# Fitting a nanobody to thioredoxin domain-containing protein 9

A tyrosine sits on a strand of thioredoxin domain-containing protein 9, offering a binder both an aromatic ring to lean against and a backbone to hydrogen-bond with. Nearby helices add hydrophobic side chains mixed with charged ones. Here a nanobody (VHH) is mutated against this site. All structures and binding effects below are computed predictions, and none has been measured.

The target sequence: MLQLKDQLQQLNDHQLKGYGTYCEIKKEKDLLDLTVKERNVIVHFFKADFKLCKLMDSHLEALAEKHFGTKFAKVSVEVAKFCVGKFGIKVLPAILVFIDAKYKDRIIGFEELGNNENFTTEMLERRLAKSGVILLPDVQPQENKTLLGYDRRKPDEESDDEDY

The starting nanobody: QVQLQESGGGLVQTGGSLRLSCKASGRTSDIYRMAWSRQAPGKQREFVASIWTAIDYPYYSGSVKGRFTVSRDNAKETVYLQMNDLKPEDSAVYYCAALVVPPDSPGGSSAVYWGRGTQVTVSS

The predicted pose of the binder on its target:
Amino acid sequence: MLQLKDQLQQLNDHQLKGYGTYCEIKKEKDLLDLTVKERNVIVHFFKADFKLCKLMDSHLEALAEKHFGTKFAKVSVEVAKFCVGKFGIKVLPAILVFIDAKYKDRIIGFEELGNNENFTTEMLERRLAKSGVILLPDVQPQENKTLLGYDRRKPDEESDDEDY
Amino acid sequence: QVQLQESGGGLVQTGGSLRLSCKASGRTSDIYRMAWSRQAPGKQREFVASIWTAIDYPYYSGSVKGRFTVSRDNAKETVYLQMNDLKPEDSAVYYCAALVVPPDSPGGSSAVYWGRGTQVTVSS
Repeated sequence: MLQLKDQLQQLNDHQLKGYGTYCEIKKEKDLLDLTVKERNVIVHFFKADFKLCKLMDSHLEALAEKHFGTKFAKVSVEVAKFCVGKFGIKVLPAILVFIDAKYKDRIIGFEELGNNENFTTEMLERRLAKSGVILLPDVQPQENKTLLGYDRRKPDEESDDEDY
Repeated sequence: QVQLQESGGGLVQTGGSLRLSCKASGRTSDIYRMAWSRQAPGKQREFVASIWTAIDYPYYSGSVKGRFTVSRDNAKETVYLQMNDLKPEDSAVYYCAALVVPPDSPGGSSAVYWGRGTQVTVSS
């Protein structure tokens, strides 16, 4: 009774907040609100008339329907000028990942997705799961890049981040 | 690579006001958000307020909304917390935090830098 009731309440609360859908954000302030107020957030930065951004939209829409614990949204780079400048978004499509109100990861273009437009939704799904923003049973989040765990770091490439 | 210096704490009567300051130095251009948190003895650290850099759009916890105001002076790299109508339950060490965009390198993620804190004590 209690566990099932709690699960149903959580699902209902997520549906009221628009989880399970993939929506365009029309004002940058709403984007900033989203990244602060929700625990797991994926934001696709796009430009109108970019065919490859529309391709990314199709994959993200499918993933949003599957991953109810994560908020999926898109925003035009013409709307999100502060974020584009501050986060150095120079190549599209760009996906930024926020977890616990903290910028945690990014996917720029298709380089990590087989470096071509023919990647599958599953490839994108597995790449996102590495950040921890979505959960898959057979994918472990990448956490071994902390300073304490970064002893495997190559000498010519340094990271100042606390965790991966 | 970011250092934070809080100031403005002290002892004040219930109903009084204080203004905290947090000056950031170092690689401040990479800061995308500044925040205030507080910790009372025996309690977990609690979010108080935050503000995005270069956009005057603040956020507040429910316990301080309407009484506290966070603001930024971009030229001074300083964030402020104006605390009005103070109550004994506001007594805590107040910490400034800076959320920093990761370096443009593989595997980078954001970091959080904390100040040393400033004590606020509200007497009855």

Residues are numbered sequentially along each chain, not by an antibody scheme, and that tyrosine is the target's Y103. A script chooses the mutations, making each variant from the incumbent, the best design so far.

## 1. What does tryptophan do at position 29?

S29W enlarges a CDR1 serine whose backbone hydrogen-bonds to the target's K86. The mutation is predicted to impair binding severely, and the model cannot place the variant reliably. The original bond needs no particular side chain, so the bulky ring may instead disturb the loop shape that presents it.

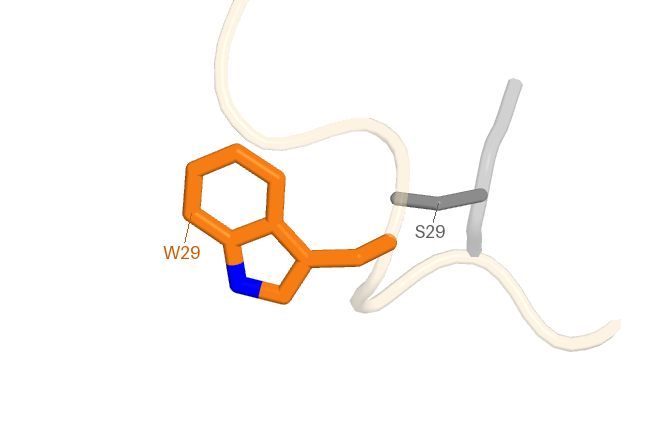
S29W in close-up, with the old side chain gray and the new one orange; target residues, blue in these views, are too distant to appear here. These views use one predicted model apiece and draw its polar contacts as dashes; the description keeps to bonds found in a majority of the models.

## 2. Can an aromatic ring replace an aspartate in CDR3?

The nanobody's D104 forms a salt bridge with the target's R106. D104W is predicted to impair binding heavily, leaving no trustworthy docking arrangement. Tryptophan removes the negative charge and adds considerable bulk, and either could be responsible.

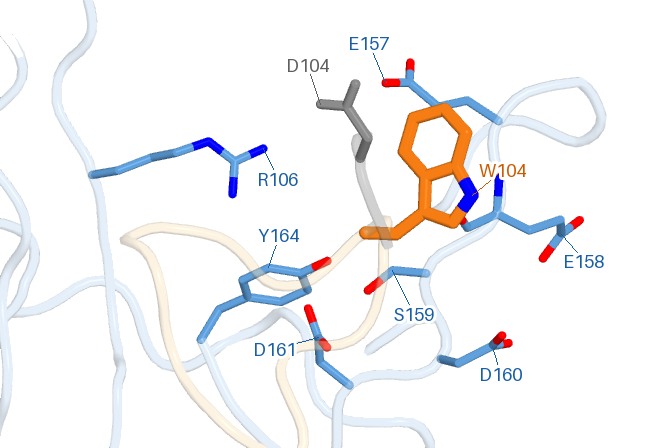
D104W laid onto the earlier design's pose, with target residues including R106, E157 and D160.

## 3. How does arginine fare at position 109?

S109R replaces a CDR3 serine that only brushes the target's K104. This variant is predicted to impair binding. The pose shifts, the arginine grazes the target's E143, and the nanobody's W52 gains contact with the target's F87. These contacts do not explain the loss.

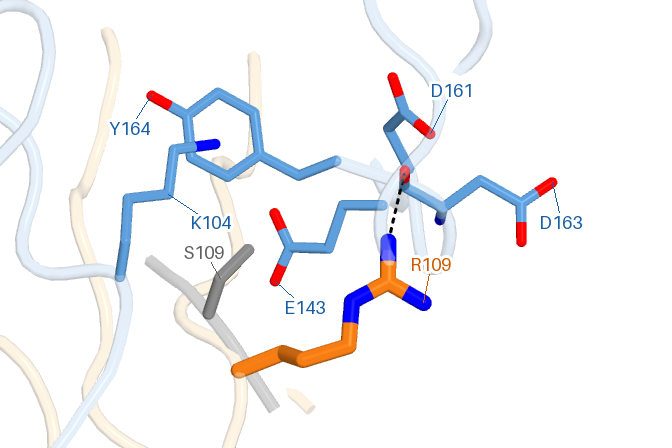
S109R with the target's K104, E143, D161, D163 and Y164.

## 4. Does position 110 take a hydrophobic side chain?

S110, in CDR3, rests against the target's Y103 and hydrogen-bonds to its backbone. With S110I, the change is predicted to impair binding sharply, and no dependable pose emerges. Isoleucine has no hydroxyl to make that bond, and its branched side chain may be too large so close to the strand.

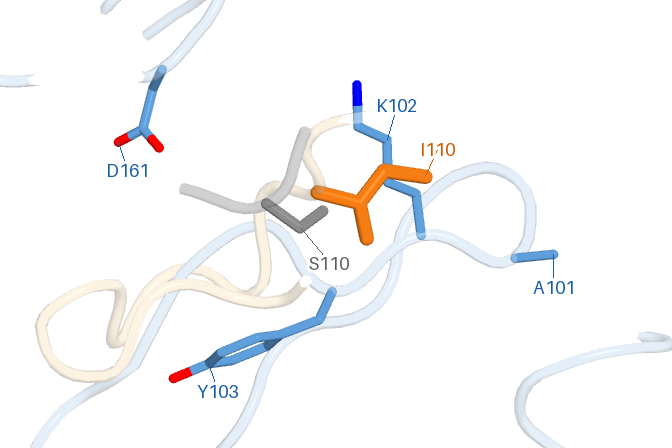
S110I laid onto the earlier design's pose, beside the target's A101, K102, Y103 and D161.

## 5. Can methionine stand in for the CDR2 tryptophan?

W52M alters a residue that lies against L32, V36 and F82, a hydrophobic patch on the target's helices. The swap is predicted to impair binding greatly, and the nanobody's placement becomes uncertain. Methionine is also hydrophobic, but a thin, flexible chain probably cannot cover this patch as a broad, rigid ring does.

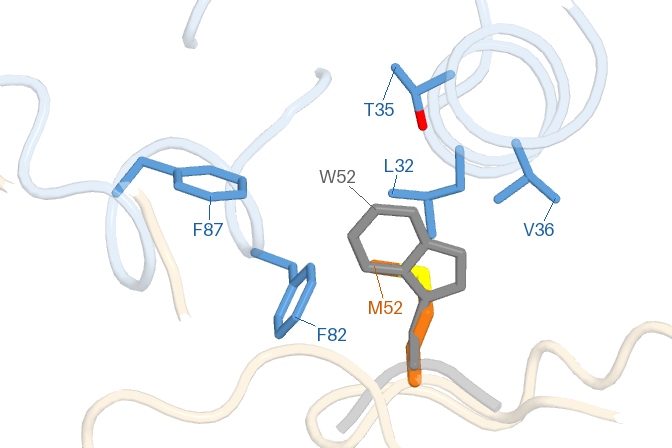
W52M laid onto the earlier design's pose, among the target's L32, T35, V36, F82 and F87.

## 6. What happens when a CDR1 tyrosine becomes lysine?

The nanobody's Y32 touches the target's K86, F87 and Y103, and hydrogen-bonds to the Y103 backbone. Y32K is predicted to impair binding by a wide margin, with no credible complex to inspect. Lysine gives up the ring and hydroxyl that link helix to strand, and its charge may be unwelcome near the target's K86.

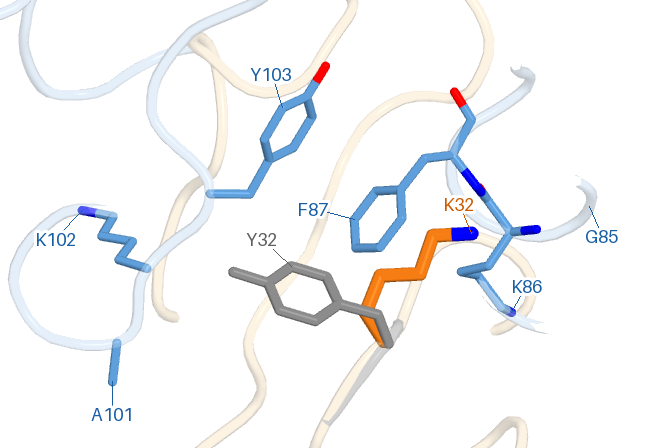
Y32K laid onto the earlier design's pose, with target residues including K86, F87 and Y103.

## 7. Does an acid suit position 99?

L99D puts a negative charge in place of a CDR3 leucine that just reaches the target's A101. It is predicted to impair binding severely, and the model finds no convincing pose. So light a contact hardly accounts for this. The leucine may support CDR3 itself, or occupy a spot too sheltered for a charge.

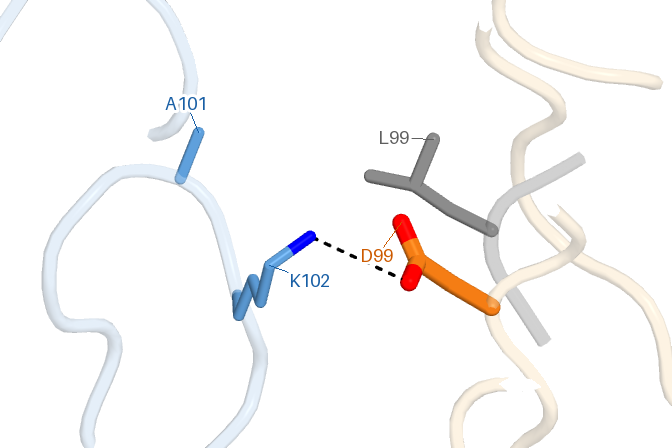
L99D beside the target's A101 and K102.

## 8. What comes of trimming isoleucine 55?

I55V removes one carbon from a CDR2 residue that sits against the target's F82. The mutation is predicted to improve binding, and this variant becomes the incumbent. Valine keeps the F82 contact while the pose shifts, and the nanobody's Y57 loses its hydrogen bond and packing with the target's D33. A smaller side chain may let CDR2 settle more comfortably, though the contacts show no obvious gain.

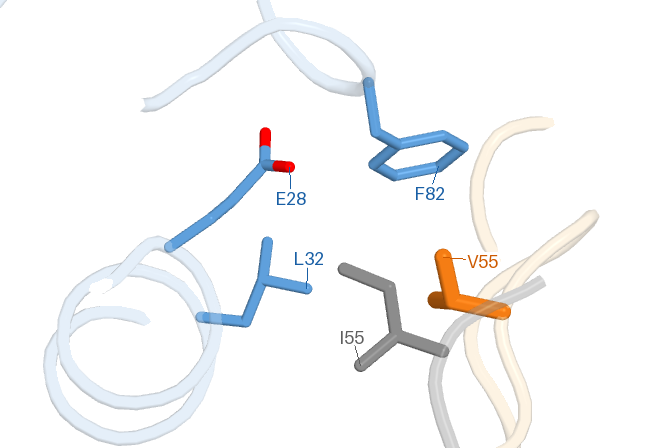
I55V with the target's E28, L32 and F82.

## 9. How does L99D behave alongside V55?

In the new incumbent, the nanobody's L99 lightly touches the target's K102 as well as A101. Here too, L99D is predicted to impair binding drastically, and the pose is unresolved. A nearby lysine is evidently not enough to accommodate aspartate, which supports the idea that leucine's shape or hydrophobicity matters.

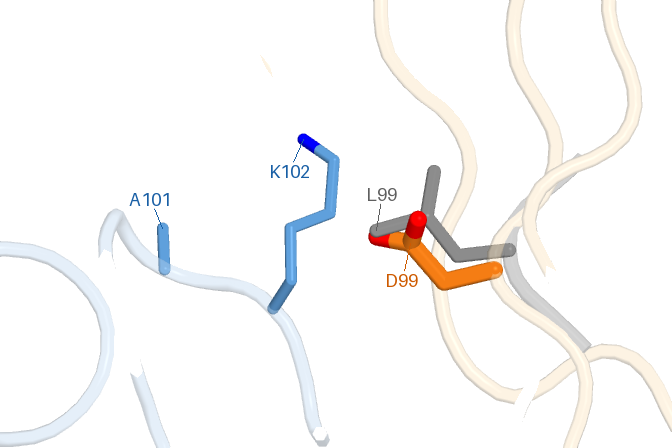
L99D in the V55 design, beside the target's A101 and K102.

## 10. What about a ring at position 110?

S110W replaces the serine that lies against the target's Y103 and bonds to its backbone, now through both side chain and main chain. Tryptophan is predicted to impair binding profoundly, and no reliable placement survives. Like isoleucine, it is larger than serine and lacks the hydroxyl, so both results suggest a tight, polar position.

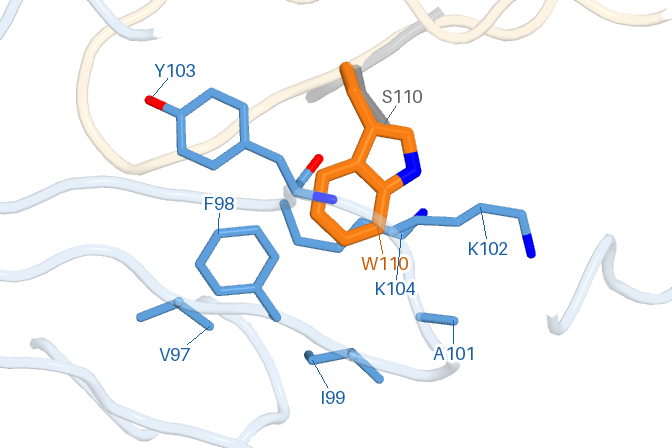
S110W laid onto the earlier design's pose, with target residues including F98, K102 and Y103.

## 11. Does a residue away from the target matter?

P106S changes a CDR3 proline that has no lasting contact with the target. This substitution is predicted to improve binding, so it joins I55V in the incumbent. The pose shifts, but serine makes no consistent contact either. The benefit is presumably indirect: removing proline's backbone constraint may let the loop take a more suitable shape.

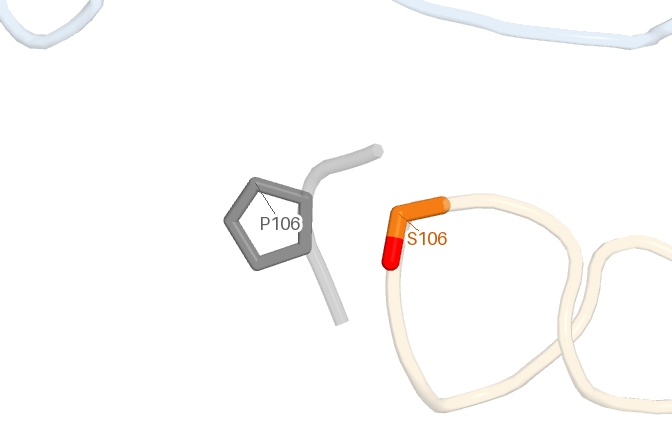
P106S with the old binder laid onto the new pose, and no target residue near enough to draw.

## 12. What does arginine bring to position 107?

The nanobody's G107, also in CDR3, has no persistent target contact. G107R is predicted to leave binding about the same, and the incumbent stays. In a shifted pose, the arginine comes near the target's R106, a like charge. Meanwhile the nanobody's R33 and V112 gain contact with the target's Y164 and K102, respectively, which may offset the repulsion.

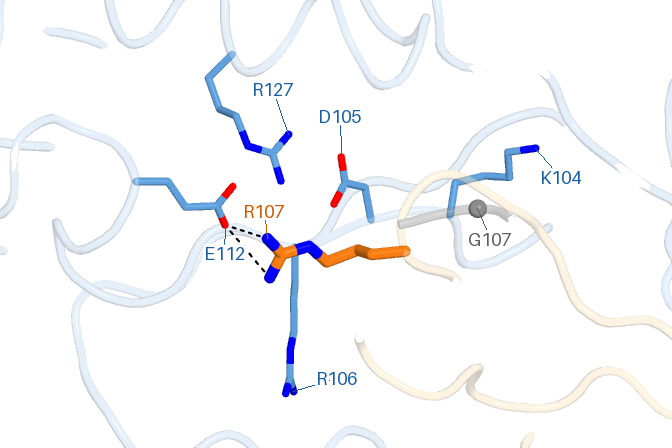
G107R with target residues including K104, D105 and R106.

## 13. And aspartate at position 112?

V112D changes a CDR3 valine that skims the target's K102. Predicted binding is essentially unchanged, so the mutation is not kept. The pose moves, aspartate lies against K102 and forms a salt bridge with it, and the nanobody's S110 gains hydrogen bonds to the target's Y103 backbone. The cost of stripping water from the charges may cancel their attraction.

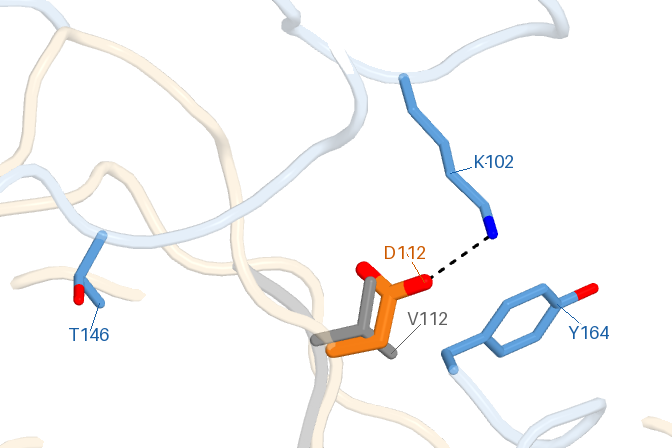
V112D with the target's K102, T146 and Y164.

## 14. How does tyrosine compare with proline at position 102?

P102Y replaces a CDR3 proline that rests on the target's Y103. The variant is predicted to improve binding and takes over as the incumbent. Tyrosine meets the target's L147 instead, and the pose shifts. The nanobody's L99, V101 and P103 gain contact with the target's K102, K86 and F87, respectively. Its W52 loses contact with F87, and its Y59 loses a hydrogen bond to the target's D33. The new hydrophobic contact and a reseated CDR3 plausibly outweigh these losses.

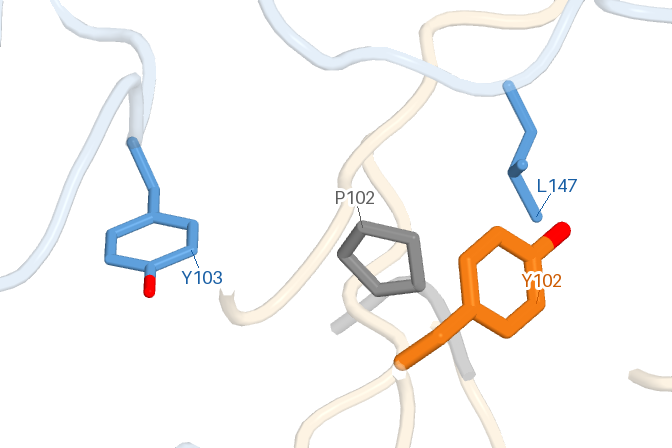
P102Y with the target's Y103 and L147.

## 15. Is threonine a match for isoleucine 31?

I31T makes a CDR1 residue smaller and more polar at a position whose backbone hydrogen-bonds to the target's K86. It is predicted to impair binding substantially, and the incumbent stands. That bond persists and the nanobody's R33 gains packing with the target's A101, but its G108 loses a backbone hydrogen bond to the target's Y103. This seems little for so large an effect, so isoleucine may also help organize the loops.

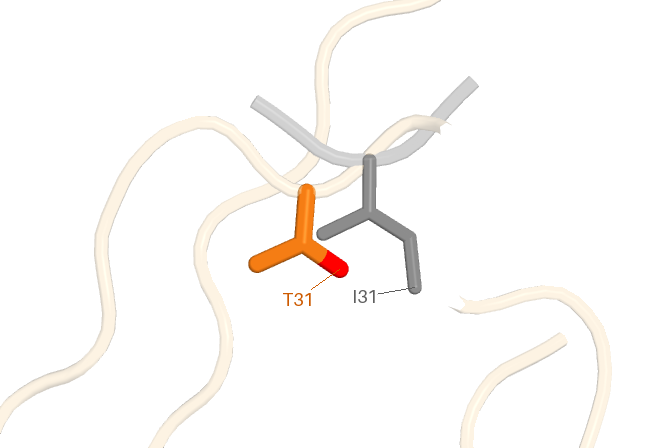
I31T, with no target residue close enough to be drawn.

## What this target wants from a binder

The best design overall carries I55V/P102Y/P106S. It is predicted to bind far better than the start, and its interface is modelled with confidence.

Its sequence: QVQLQESGGGLVQTGGSLRLSCKASGRTSDIYRMAWSRQAPGKQREFVASIWTAVDYPYYSGSVKGRFTVSRDNAKETVYLQMNDLKPEDSAVYYCAALVVYPDSSGGSSAVYWGRGTQVTVSS

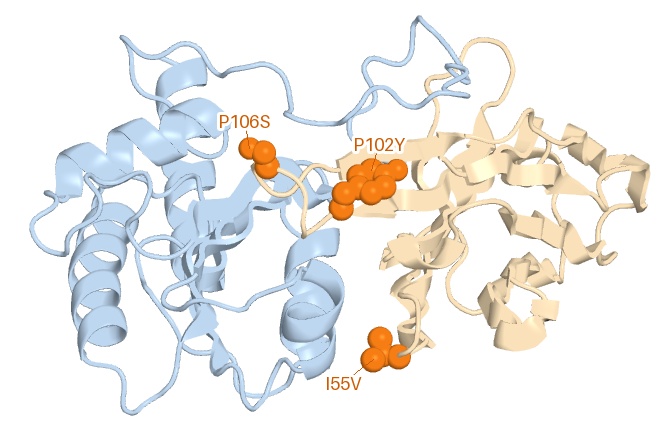
The final complex, with the target pale blue, the nanobody pale orange and the side chains changed from the start as orange spheres.

The predictions favor aromatic anchors on the nanobody: W52 over the target's L32, V36 and F82, and Y32 spanning its K86, F87 and Y103. Against the target's F82, the smaller V55 is preferred to isoleucine. Along the target's strand, the nanobody's S110 appears to need its small size and hydroxyl, and L99 is best kept hydrophobic.

In CDR3, the predictions favor tyrosine at 102, reaching the target's L147, and serine over proline at 106. They also support keeping D104, whose salt bridge partner on the target is K90 in the final model rather than R106. In CDR1, S29 and I31 are worth preserving even though they meet the target's K86 through their backbones.

The changes to avoid are bulk at nanobody positions 29, 104 and 110, loss of either aromatic anchor, and a polar replacement at 31. No newly introduced charge improves predicted binding, even one that forms a salt bridge.